The target is bL21, a protein of the large subunit of the bacterial ribosome, and the binder is a 125-residue nanobody. The site is a patch of target strands and adjoining loops, met mainly by the nanobody's CDR2 and CDR3.

Target sequence: MSYAIIKTGGKQYRVRQGDRLRVEKLAGDVGAEISLDSVLALGGGADLKLGDGLGLVTAKILAHGRGRKIRIWKSKRRKGYEKRQGHRQSYTEIQITALPA

Starting nanobody sequence: QVQLVESGGGSVQAGGSLRLSCAASGQTLSNYVVGWFRQAPGKEREGVAALYPSYGALYYADSVKGRFTVSLDNAKNTVYLQMNSLKPEDTALYYCAADKGGIDRPFDYSEYAYWGQGTQVTVSA

Folding the sequences together gives this model.
Amino acid sequence: MSYAIIKTGGKQYRVRQGDRLRVEKLAGDVGAEISLDSVLALGGGADLKLGDGLGLVTAKILAHGRGRKIRIWKSKRRKGYEKRQGHRQSYTEIQITALPA
Amino acid sequence: QVQLVESGGGSVQAGGSLRLSCAASGQTLSNYVVGWFRQAPGKEREGVAALYPSYGALYYADSVKGRFTVSLDNAKNTVYLQMNSLKPEDTALYYCAADKGGIDRPFDYSEYAYWGQGTQVTVSA
Repeated sequence: MSYAIIKTGGKQYRVRQGDRLRVEKLAGDVGAEISLDSVLALGGGADLKLGDGLGLVTAKILAHGRGRKIRIWKSKRRKGYEKRQGHRQSYTEIQITALPA
Repeated sequence: QVQLVESGGGSVQAGGSLRLSCAASGQTLSNYVVGWFRQAPGKEREGVAALYPSYGALYYADSVKGRFTVSLDNAKNTVYLQMNSLKPEDTALYYCAADKGGIDRPFDYSEYAYWGQGTQVTVSA
């Protein structure tokens, strides 16, 4: 089963065709196809391939969103100190449509 | 302030290839979103390809997928648009554009602050 190691948003992911995953926010509307060029490794074949020029991983944007608020609830536990809304981590959900050949 | 200069345009027969260059000065393009746009006579400027070096994402218009490739050479601070299998419909003035982050729609030209002067591509039947 072929897989790729990709890097985006400062994080690495092991992906296969068809995988759905959340990554750091990417530009583009839902339904858009994107190509990811930071492919660190290709595996699942006869040899592990490393280095540059491994090709592109294509994906389709499924959704954009913000992570759930975590337990930063100072305003619920301590009155009067809601001076700023807690930042939710922005993410993009993608589905891998193709790996490099 | 980044300055952008396109080159590599010209005339070619259908089925041919050209490589456009967008050389940048003043700022390193790896910190910018870079887009290629084109405008044919009588048509609106449209996005062709975009590159987000910060997270390694490439975007292509449906009309050029599989034929055009965008890339960045960090050492030369230059973005390339390799155009293969050219068609007469690709005839246009091609522009590169750049902006530092915050572009949500890669092909929305109003989101880009910095533009080159453009380079003409003409594809004859």

Numbering runs sequentially along each chain and follows no antibody scheme. Edited residues always belong to the binder, and their contact partners to the target. All structures and effects on binding come from computer modelling, and none is measured. Each mutant is built on, and compared with, the best design so far.

## Mutant 1: Y52→D + Y55→M + L58→R

In CDR2, Y52 rests against target A27. Y55 packs against target L26 and hydrogen-bonds to T8 and A27, while L58 pairs its backbone with target S35 and contacts S35 and L56. The predicted effect of the edits is to reduce binding. No reliable pose emerges, so the loss cannot be traced to one edit.

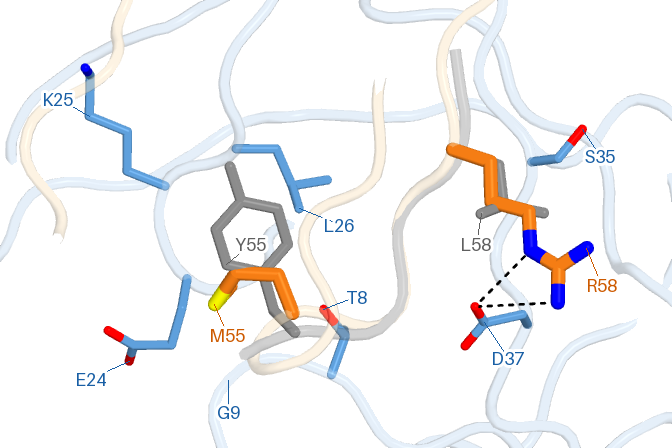
Y55→M and L58→R near target T8, L26, S35 and D37, with old side chains gray, new ones orange and target residues blue. These views use one predicted model apiece and draw its polar contacts as dashes; the text counts only contacts that most of the models share.

## Mutant 2: Y55→L + Y59→H

Both CDR2 tyrosines hydrogen-bond to the backbone of target A27, and Y59 also lies against A27 and I34. This sequence is predicted to bind far more loosely. Its placement is uncertain, but leucine has no hydroxyl and histidine is shorter than tyrosine, so both bonds may be lost.

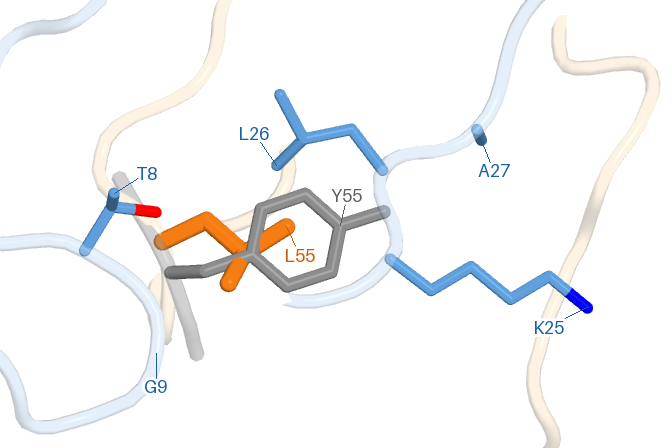
Y55→L near target T8, L26 and A27, overlaid on the earlier pose.

## Mutant 3: Y59→F + P106→E

Y59 and P106, in CDR3, both pack against target A27. Predicted engagement with the target fades sharply, leaving no dependable pose. Phenylalanine lacks the hydrogen-bonding hydroxyl, and glutamate may put a charge beside a nonpolar contact; either could be responsible.

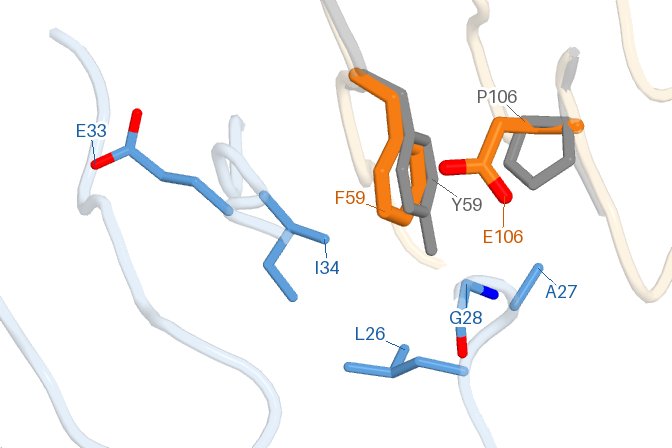
Y59→F and P106→E near target A27, G28 and I34, overlaid on the earlier pose.

## Mutant 4: Y55→I + Y59→F + D104→L

Alongside the two tyrosines bonded to target A27, D104 in CDR3 forms a salt bridge with target K25 and a backbone bond with G28. The edits greatly reduce predicted binding, and the complex is poorly defined. Three polar side chains become nonpolar together, which may remove too many directional contacts.

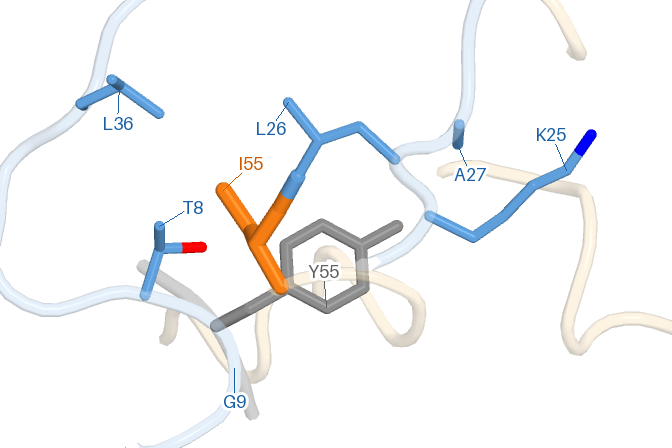
Y55→I near target T8, L26 and A27.

## Mutant 5: L51→A + L58→G

L51 in CDR2 only grazes target D37, whereas L58 lies on target S35 and L56. The mutant is expected to bind much more weakly and finds no settled position. Glycine may loosen the backbone that pairs with S35, or shrinking L51 may disturb the loop's support.

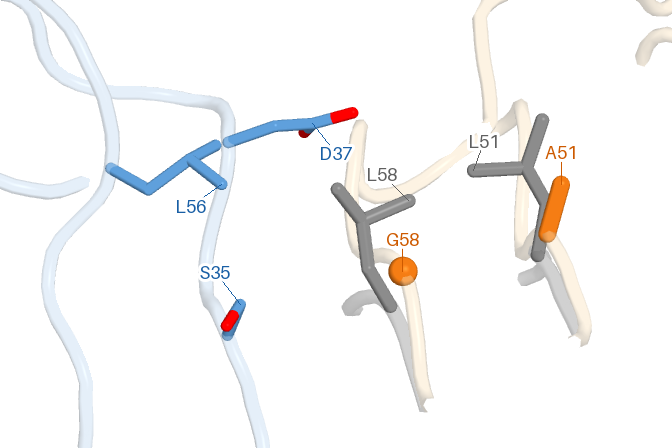
L51→A and L58→G near target S35, D37 and L56, overlaid on the earlier pose.

## Mutant 6: Y52→V + P106→S

Both original residues contact target A27. Modelled engagement falls steeply, with no trustworthy pose. The replacements may cover this alanine less well, and losing proline may also make CDR3 more flexible.

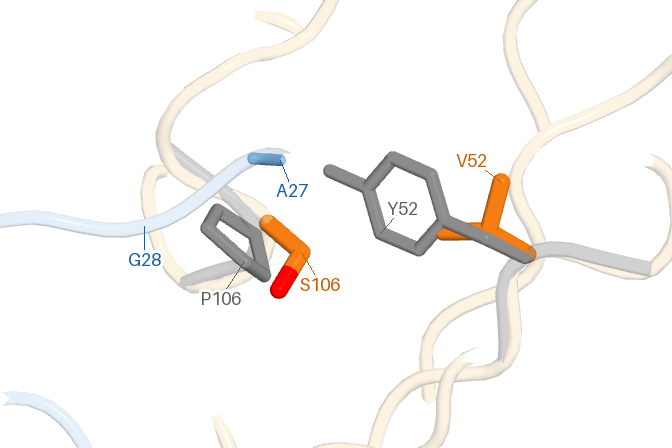
Y52→V and P106→S near target A27 and G28, overlaid on the earlier pose.

## Mutant 7: Y55→F + G56→Y

Y55 contacts target T8, L26 and A27, and its neighbor G56 makes a backbone bond with target D37. The predicted result is a large reduction in binding. No clear pose shows why, though the new tyrosine could crowd the backbone pairing.

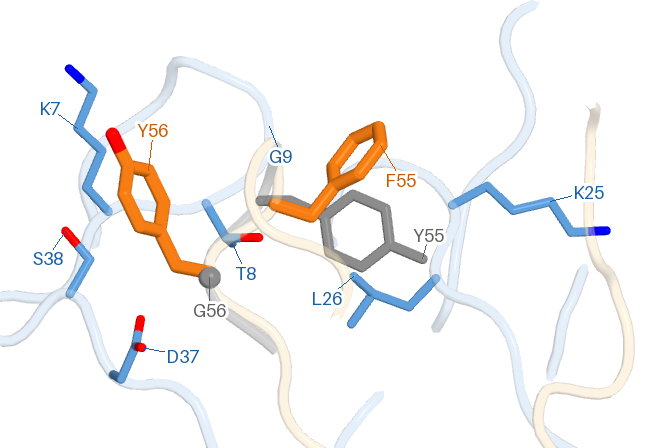
Y55→F and G56→Y near target K7, T8, L26 and D37.

## Mutant 8: Y52→H + G56→R + Y59→L

Y52 and Y59 contact target A27, while G56 pairs with D37. This sequence is predicted to bind far less tightly, and its placement is unresolved. Losing the Y59 hydrogen bond is one plausible cause among the three changes.

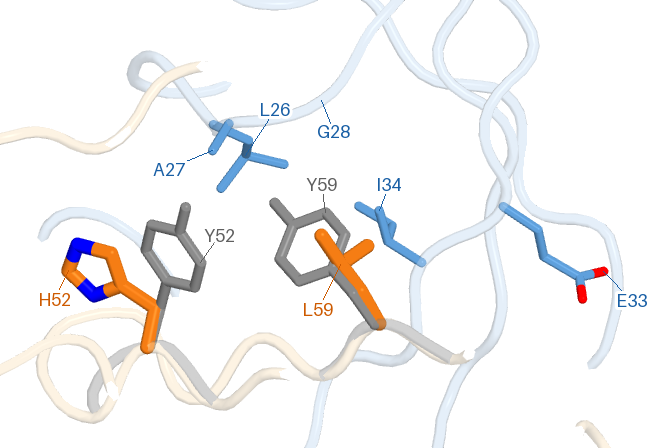
Y52→H and Y59→L near target A27 and I34, overlaid on the earlier pose.

## Mutant 9: G56→F + Y59→H

G56 bonds to target D37, and Y59 spans target A27 and I34. Computed engagement drops sharply, again without a reliable pose. Histidine, phenylalanine and leucine at position 59 all accompany large losses, suggesting that the tyrosine matters, although it is never edited alone.

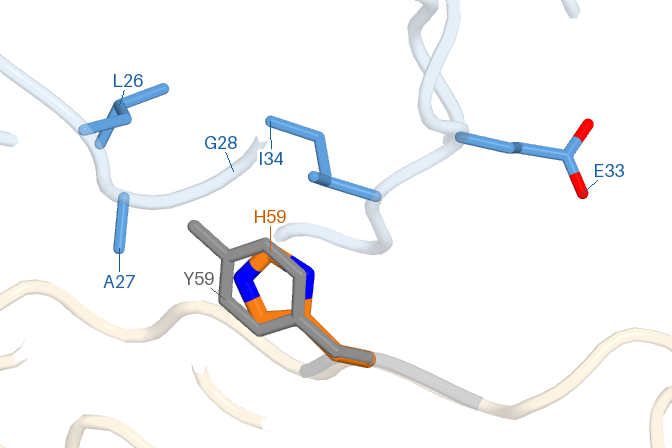
Y59→H near target A27 and I34, overlaid on the earlier pose.

## Mutant 10: Y55→W + R105→Y

Y55 sits against target L26, and R105 in CDR3 just brushes target D29. The edits strongly reduce predicted binding, and the binder's position is uncertain. Tryptophan may fit poorly, and tyrosine removes a positive charge near the aspartate.

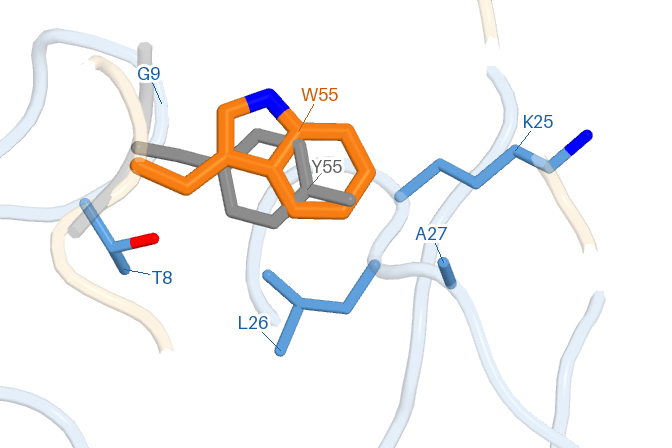
Y55→W near target T8, G9, L26 and A27.

## Mutant 11: Y55→M + G56→S

Y55 contacts target T8, L26 and A27, while G56 offers only its backbone bond to D37. This sequence is predicted to bind far more tightly and becomes the best design so far.

M55 keeps the backbone bond to T8 and packs against target G9, E24 and L26. S56 retains the D37 bond and adds contact with target S38. The gain comes despite losing the bond from position 55 to A27 and the packing of Y52 there. Flexible, unbranched methionine may follow this surface better than rings or branched chains. It also appears in mutant 1, however, so its value probably depends on the accompanying edits.

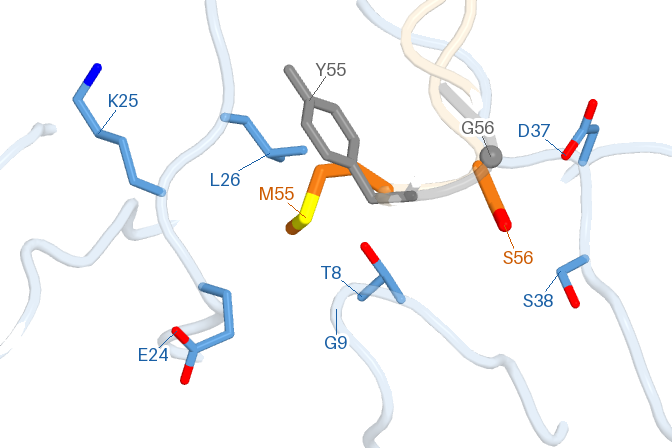
Y55→M and G56→S near target G9, E24, L26, D37 and S38.

## Mutant 12: S56→R + L58→P

S56 and L58 make backbone bonds with target D37 and S35, respectively, and pack against the neighboring surface. Predicted engagement fades markedly, and no dependable pose remains. Proline has no backbone NH to donate and probably disrupts the pairing, though the arginine may contribute.

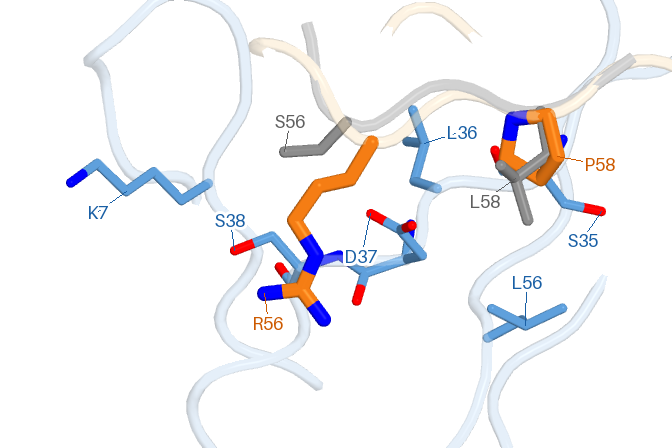
S56→R and L58→P near target S35, D37 and S38, overlaid on the earlier pose.

## Mutant 13: S54→R + S56→H

S54 in CDR2 scarcely reaches target G9, while S56 contacts D37 and S38. The edits improve predicted binding, and both are carried forward.

R54 forms a salt bridge with target E24. H56 keeps the serine's contacts and also reaches target K7, and M55 now packs against T8. The charge pair and wider packing could each help. Since position 56 accepts histidine, bulk alone is unlikely to explain the earlier losses involving it.

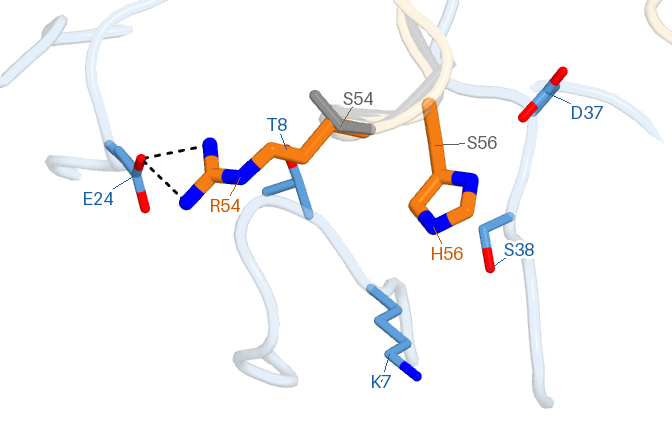
S54→R and S56→H near target K7, E24, D37 and S38.

## Mutant 14: Y52→S + R105→I

Y52 now only skims target K25 and A27, and R105 lightly touches D29. The mutant is expected to bind more loosely and is set aside.

S52 makes no lasting contact, I105 packs against D29, and M55 loses its packing on T8. Isoleucine cannot complement the aspartate's charge, and Y52 may have been supporting the loop's shape.

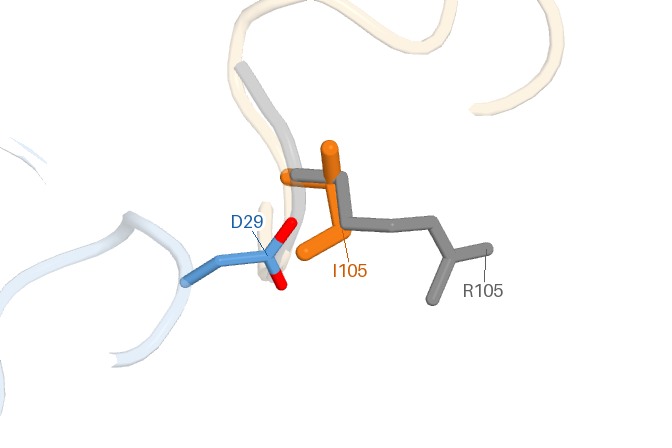
R105→I beside target D29.

## Mutant 15: R54→G + M55→D + L58→A

R54 pairs with target E24, M55 covers T8, G9, E24 and L26, and L58 rests on target S35, D37 and L56. Modelled engagement falls heavily, with no credible pose. The edits trade a positive charge for a negative one near E24, likely causing repulsion, and also remove nonpolar surface.

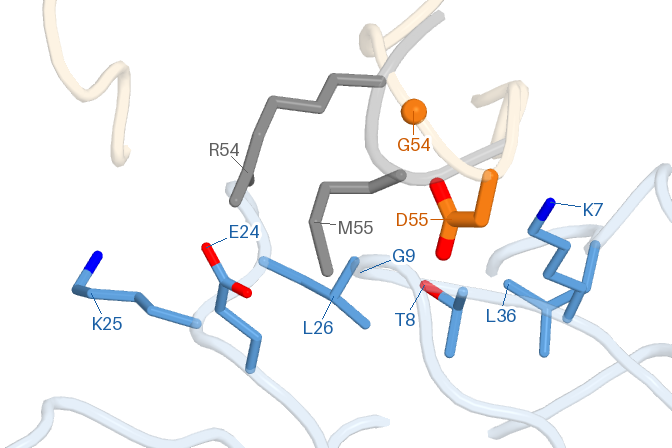
R54→G and M55→D near target T8, E24 and L26, overlaid on the earlier pose.

## Mutant 16: A57→V + L58→R + D104→T

A57 in CDR2 makes only glancing contact with target L26, S35 and L36. L58 lies along target S35, D37 and L56, and D104 bonds to K25 and G28. The edits improve predicted binding, giving a new best design so far.

V57 packs against target L26 and I34. R58 keeps the S35 backbone bond and forms a salt bridge with D37, while T104 keeps the G28 backbone bond. These gains seem to outweigh losing the K25 salt bridge, the packing of position 58 on S35 and L56, and that of M55 on T8. R58 also occurs in mutant 1, so context probably matters here too.

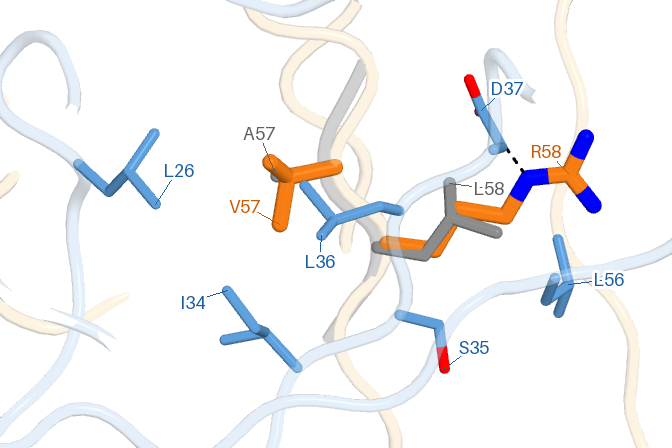
A57→V and L58→R near target L26, I34, S35 and D37.

## Mutant 17: R58→K + R105→N

Both arginines now form salt bridges, R58 with target D37 and R105 with D29. This sequence is predicted to bind less tightly and is not kept.

K58 retains the S35 bond and D37 packing, N105 hydrogen-bonds to D29, and binder I103 gains contact with target A27. Both salt bridges disappear, which likely explains the loss. Lysine keeps the charge but lacks arginine's reach and broad hydrogen-bonding head.

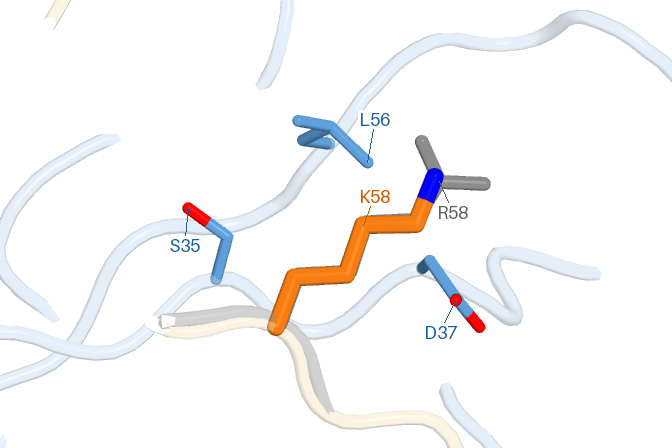
R58→K near target S35, D37 and L56.

## The final design

Mutant 16 is the best overall, with a confidently modelled interface and far stronger predicted binding than the start. It carries S54→R + Y55→M + G56→H + A57→V + L58→R + D104→T.

Final nanobody sequence: QVQLVESGGGSVQAGGSLRLSCAASGQTLSNYVVGWFRQAPGKEREGVAALYPRMHVRYYADSVKGRFTVSLDNAKNTVYLQMNSLKPEDTALYYCAADKGGITRPFDYSEYAYWGQGTQVTVSA

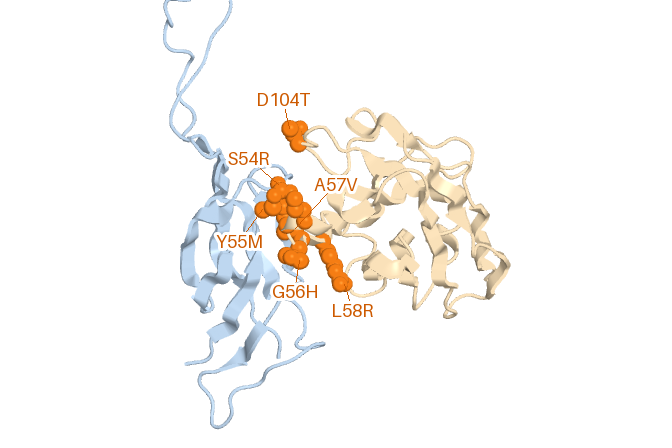
The final complex, with the target pale blue, the binder pale orange and side chains that differ from the start as orange spheres.

## What the target wants

Because every mutant combines edits, individual preferences remain inferences. The predictions favor a CDR2 whose backbone bonds to target T8, D37 and S35 through positions 55, 56 and 58. Flexible M55 and compact V57 cover the nonpolar surface at target L26 and I34, while serine or histidine at 56 adds packing on S38. Y59 and P106 enclose target A27, with the tyrosine also supplying a hydrogen bond.

Around this core, the predictions favor positive charges facing target acids: arginines at binder 54, 58 and 105 for E24, D37 and D29, and framework K65 for E33. Position 104 keeps its backbone bond to target G28 but can do without a negative charge.

The modelled losses argue against replacing Y52, Y59, R105 or P106. They also discourage branched, aromatic or acidic replacements at 55, arginine, phenylalanine or tyrosine at 56, and proline, glycine, alanine or lysine at 58.